A surface built largely from β-strands poses a double chemical problem: exposed backbone groups need hydrogen-bond partners, while hydrophobic side chains need cover that does not strand nearby charges away from water. The target here, a DUF5753 domain-containing protein from Kibdelosporangium aridum, presented such a surface, flanked by helices and loops.

Target sequence: MRQQQRLFDKPRIKLHALIHESILQREIGQEQIFRLIELADLRNVTIQVVPQSTKMPPGLSGSAVILSFDDADEPDVAFTDTLVELVEIQEKRRVGIVRNTLRRLEATALSPQATVSLLKETT

Starting minibinder, 87 residues: MTDRLIDFEIDDAGIVEARIVRDRGNYRIVAERVRDPDDPDRTYLRLNVYRRDPDGRLRLIAAAASGRAQLDFPPDGPDPLRIELFL

All structures and outcomes below were computed, and none was verified experimentally.

In the starting model, the binder's last strand, strand 6, lay between two target strands, hydrogen-bonding to K14, H16, L18 and H20 on one side and A64, I66 and S68 on the other. Binder strands 1 to 3 covered the region around target F79, and strand 5 lay near target L39. This binder was the first running best; every replacement refers to a binder position.

## Design 1: V49E+E84A

When V49E+E84A went into the binder, predicted affinity fell sharply, and no reliable bound arrangement emerged. Binder V49, in strand 3, had grazed target L67, while binder E84, in strand 6, had formed a salt bridge with target R99. Placing a charge near a leucine may have been costly, but that effect could not be separated from losing the bridge.

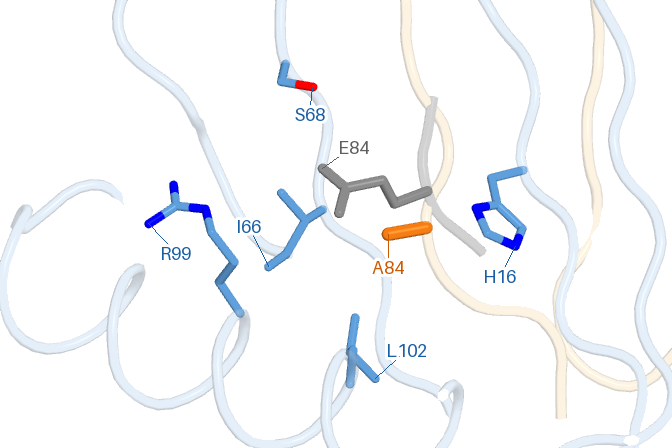
E84A near target I66 and R99, with the old side chain gray, the new one orange and target residues blue. These views use one predicted model apiece and draw its polar contacts as dashes; only those that persist from model to model count as bonds in the text.

## Design 2: E84N+F86L

E84N+F86L made predicted binding essentially no different. Binder N84 kept the backbone bond to target I66 but lacked the salt bridge, which therefore seemed dispensable. Binder L86, smaller than phenylalanine, gave up target H20, M56 and G62 yet still reached L18, L60, L102 and L105, apparently enough hydrophobic contact.

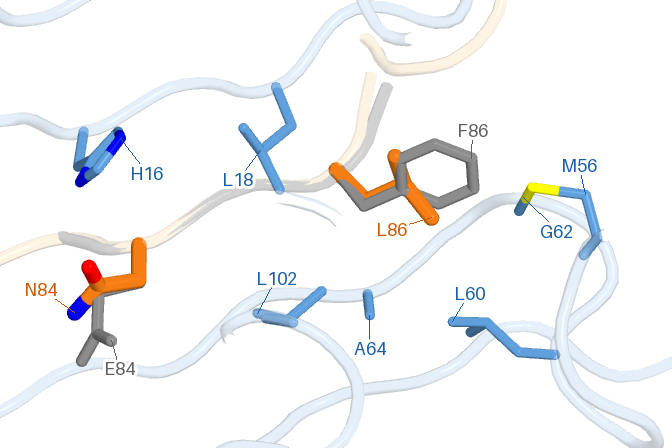
F86L and E84N with target H16, L18, L60 and L102.

## Design 3: L71K+I83F

The binder bearing L71K+I83F was predicted to engage the target far less tightly than the running best. Binder L71 had nestled against target L15, L36 and L39; lysine, poorly suited to that oily patch, made no lasting contact. Binder F83 retained only target L15, losing I13, L67 and the backbone bonds to K14 and H16. The bulky ring may have disrupted strand pairing, though either replacement could have been responsible.

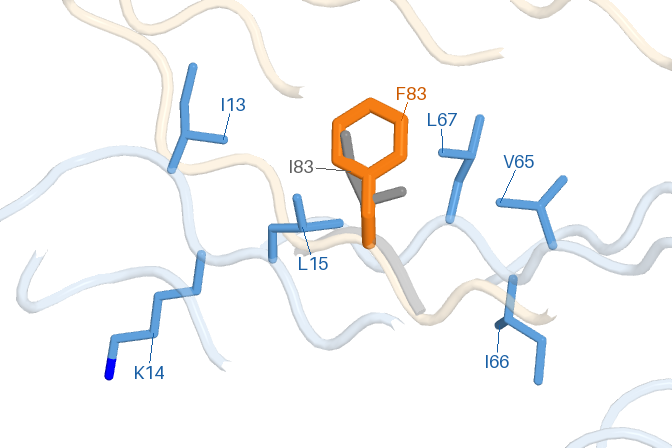
I83F with target I13, K14, L15 and L67.

## Design 4: Y44A+L81N

In modelled binding, Y44A+L81N made the binder inferior to the running best. Binder position 44 only brushed target D81, before and after. Binder N81 preserved the contacts with target K14 and F69, and added packing on I13 and a hydrogen bond to the D70 backbone. However, neighboring binder P80 lost its own backbone bond to that aspartate, so the new amide may have unsettled the strand's entrance.

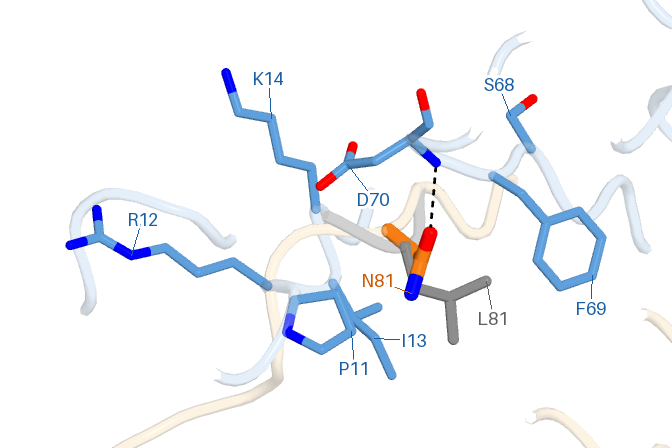
L81N with target I13, K14, F69 and D70.

## Design 5: I20V+L85I

With I20V+L85I, the computed result was no real change in binding. Binder V20, shortened in strand 1, held target F79 but no longer reached L86 or E88. Binder I85 let go of target L15 while keeping A17, V65 and its backbone bonds. Both positions seemed to tolerate these modest hydrophobic changes.

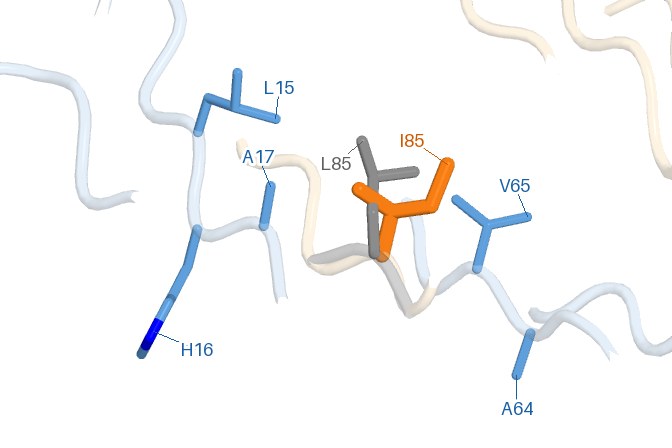
L85I with target L15, A17 and V65.

## Design 6: F73A+L87V

Assessed with F73A+L87V, the binder was predicted to perform like the running best. Binder F73 had spread across target I13, L15, L39, L42 and V45, whereas alanine scarcely reached that patch. Binder P74 gained packing on target I13 and a backbone hydrogen bond to N44, perhaps compensating. Terminal binder V87 reproduced the leucine's contacts.

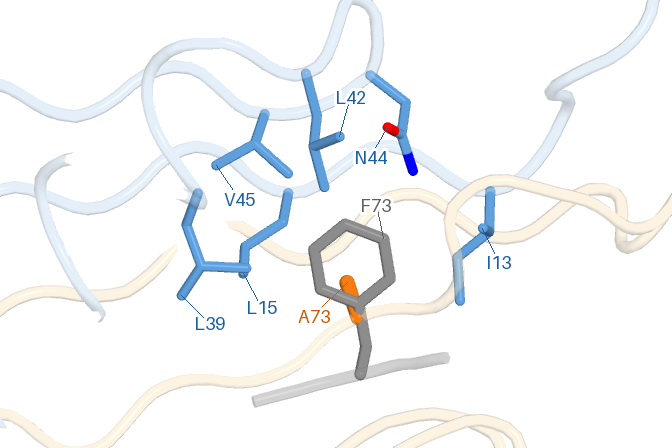
F73A with target I13, L15, L39 and V45.

## Design 7: G77L+E84I

Introducing G77L+E84I lowered predicted affinity. Binder L77, replacing a loop glycine, settled against target I13, and binder I84 traded the bridge to target R99 for packing on L102. Elsewhere, binder A18 and I20 lost target L86, and I20 also lost F79. Since asparagine had been tolerated at 84, the missing bridge alone was an unlikely cause; removing the flexible glycine may have mattered.

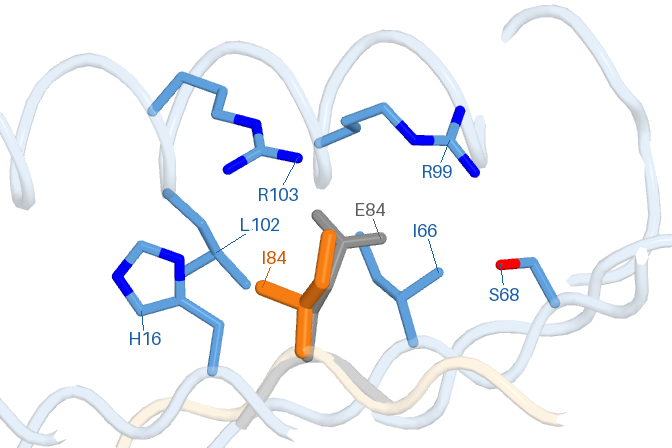
E84I with target I66, R99 and L102.

## Design 8: R33L+L71I

R33L+L71I made predicted binding stronger. Binder R33, in strand 2, had bridged to target D81 and hydrogen-bonded to the T82 and L83 backbone. Leucine instead packed against target D81, V84 and E85, while binder T43 switched its hydrogen bond from target D81 to the L83 backbone. Binder I71 kept target L15 and L39 but lost L36.

A compact nonpolar group may have suited this partly hydrophobic target loop, since burying arginine costs hydration, although neither replacement was tested alone. Both were carried forward in the new running best.

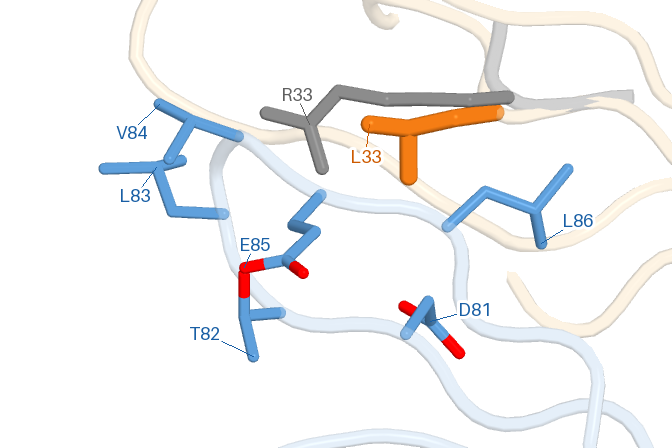
R33L with target D81, L83, V84 and E85.

## Design 9: R82H+F86Y

The binder carrying R82H+F86Y was expected to hold the target about as tightly as the running best. Binder H82 matched arginine's packing on target K14 and S68 and its backbone bond to S68. Binder Y86 kept the phenylalanine's contacts and added target S63, so the pocket apparently accommodated a hydroxyl without rewarding it.

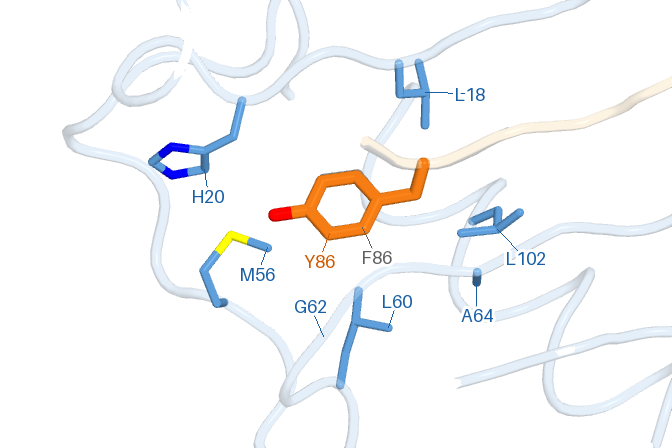
F86Y with target L18, H20, M56, L60 and L102.

## Design 10: T43L+A69S

For binding, T43L+A69S was predicted to leave the binder behind the running best. Binder T43 had hydrogen-bonded to the backbone of target T82 and L83; leucine, with no polar side-chain group, merely touched V84. Binder S69, in a loop, moved from target I19 to I28 and lost the backbone bond to Q32. Either loss of hydrogen bonding could have contributed.

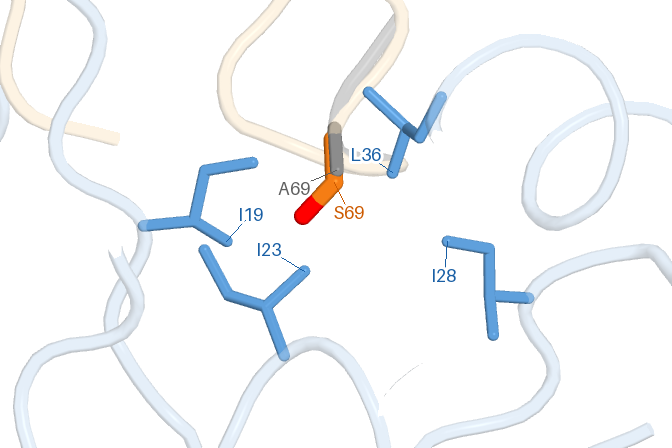
A69S with target I19, I23, I28 and L36.

## Design 11: I20L+D79E

Taking on I20L+D79E brought a computed loss of binding. Binder L20 kept target F79 and L86 but lost E88, while binder E79 retained its backbone bond to target I13 and added packing there. Valine at 20 had lost E88 without penalty, so these small changes did not readily explain the decline.

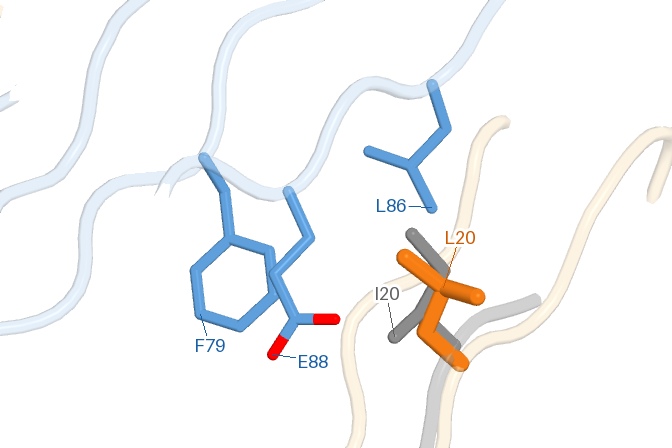
I20L with target F79, L86 and E88.

## Design 12: R22W+A31Y

Evaluated with R22W+A31Y, the binder underperformed the running best by a wide predicted margin. Binder W22 replaced a salt bridge to target E88 with a hydrogen bond and spread over F69, V77, F79 and Q90. Binder Y31 extended beyond target F79 to V65, T80 and L86. Meanwhile, binder G25, I29 and L33 lost their respective contacts with target E74, F69 and D81. The large rings may have crowded the sheet: more contact need not mean better fit.

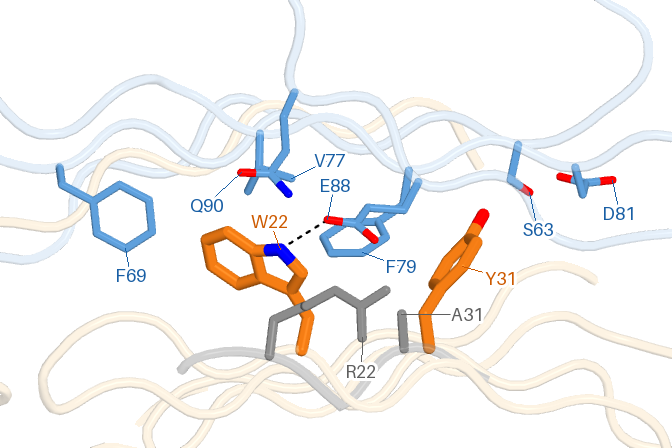
R22W and A31Y with target F69, V77, F79 and E88.

## Design 13: R19F+R82W

When the binder received R19F+R82W, predicted affinity dropped steeply, and the model found no dependable placement. Binder R19 had only skimmed target L86, while binder R82 had belonged to the paired strand beside target K14 and S68. Large aromatics might have disturbed folding or pairing, but there were no new contacts to interpret.

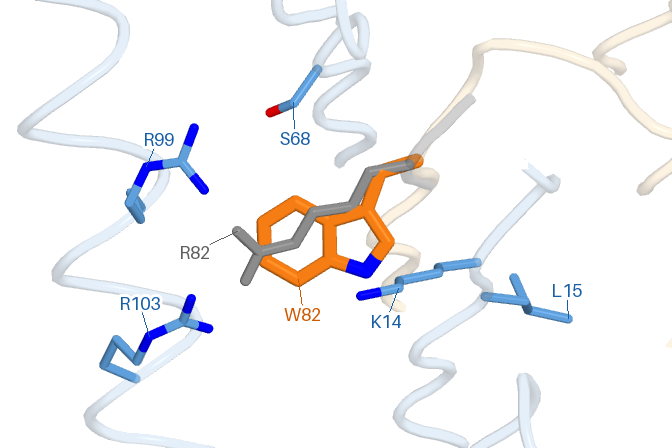
R82W with target K14, S68 and R99.

## Design 14: T43Q+L45I

T43Q+L45I made modelled binding weaker. Binder Q43 preserved threonine's hydrogen bonds to the target T82 and L83 backbone. Binder I45, in strand 3, left target V65 but kept D81 and picked up S63, F79, T80 and L86. The contacts offered no clear explanation, though leaving V65 may have mattered.

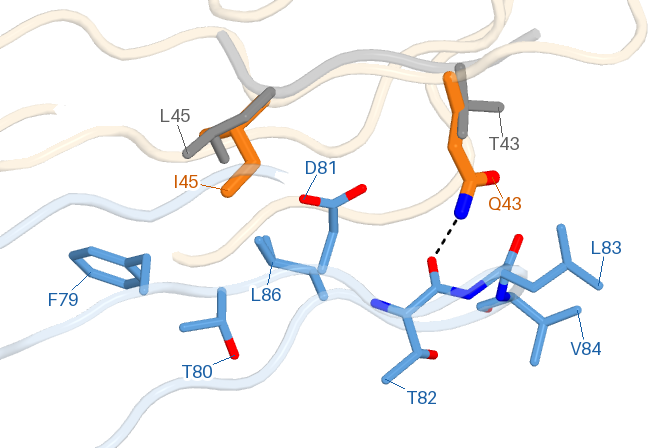
L45I and T43Q with target F79, D81, T82 and L83.

## Design 15: R82A+F86Y

With R82A+F86Y, the binder was predicted to grip the target about as tightly as the running best. Binder Y86 repeated its earlier contacts. Binder A82 lost the packing on target K14 and S68 but kept the backbone bond to S68, suggesting that this position contributed mainly through its main chain.

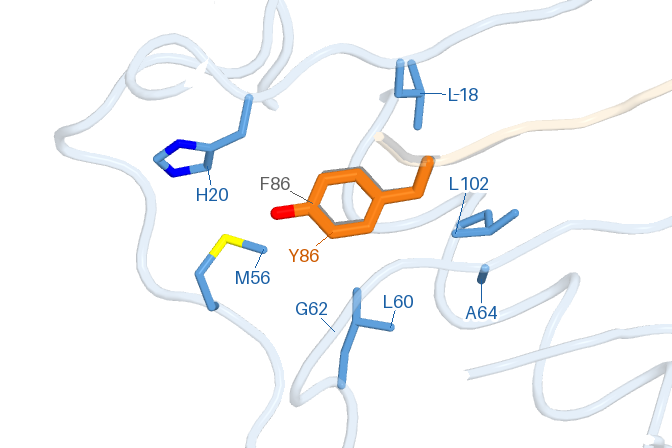
F86Y with target H20, M56, L60 and L102.

## Design 16: L45F+F73V

In computed binding, L45F+F73V made the binder superior to the running best. Binder F45 left target D81, kept V65, and gained S63, F79 and L86, a plausible setting for an aromatic ring. Binder V73 retained target I13 and L15 but lost L39, V45 and the backbone bond to R35. As with alanine at 73, binder P74 gained contacts with target I13 and N44. Either replacement may have helped, and both were kept.

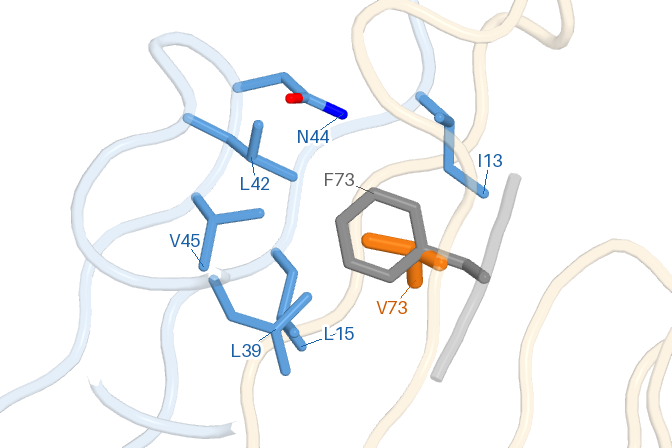
F73V with target I13, L15, L39 and N44.

## What the target asked of a binder

Design 16 was the overall best, carrying R33L+L45F+L71I+F73V. Its interface was modelled confidently, and its predicted binding far exceeded the starting binder's.

Final sequence: MTDRLIDFEIDDAGIVEARIVRDRGNYRIVAELVRDPDDPDRTYFRLNVYRRDPDGRLRLIAAAASGRAQIDVPPDGPDPLRIELFL

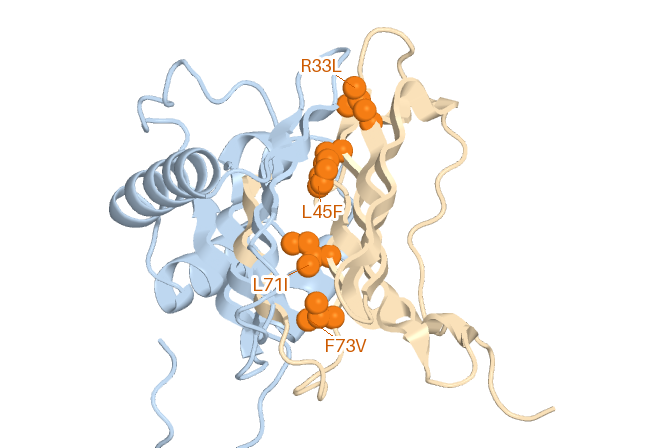
The final complex, with the target pale blue, the binder pale orange and side chains differing from the start as orange spheres.

The predictions favored intact backbone pairing along binder positions 79 to 87, with aliphatic side chains at 83 and 85 and phenylalanine, tyrosine or leucine at 86. Position 82 accepted histidine or alanine, and 84 accepted asparagine.

Around the target's F79 face, they favored binder I20 or V20, R22 opposite target E88, a small A31, nonpolar L33, hydrogen-bonding T43 and aromatic F45. Near target L15 and L39, they favored an aliphatic residue at binder 71, with a small one sufficient at 73.

Because replacements came in pairs, these preferences remained inferences. The clearest things to avoid, by prediction, were new charges against hydrophobic patches, as at binder 49 and 71, and the bulky aromatics tried at 19, 22, 31, 82 and 83.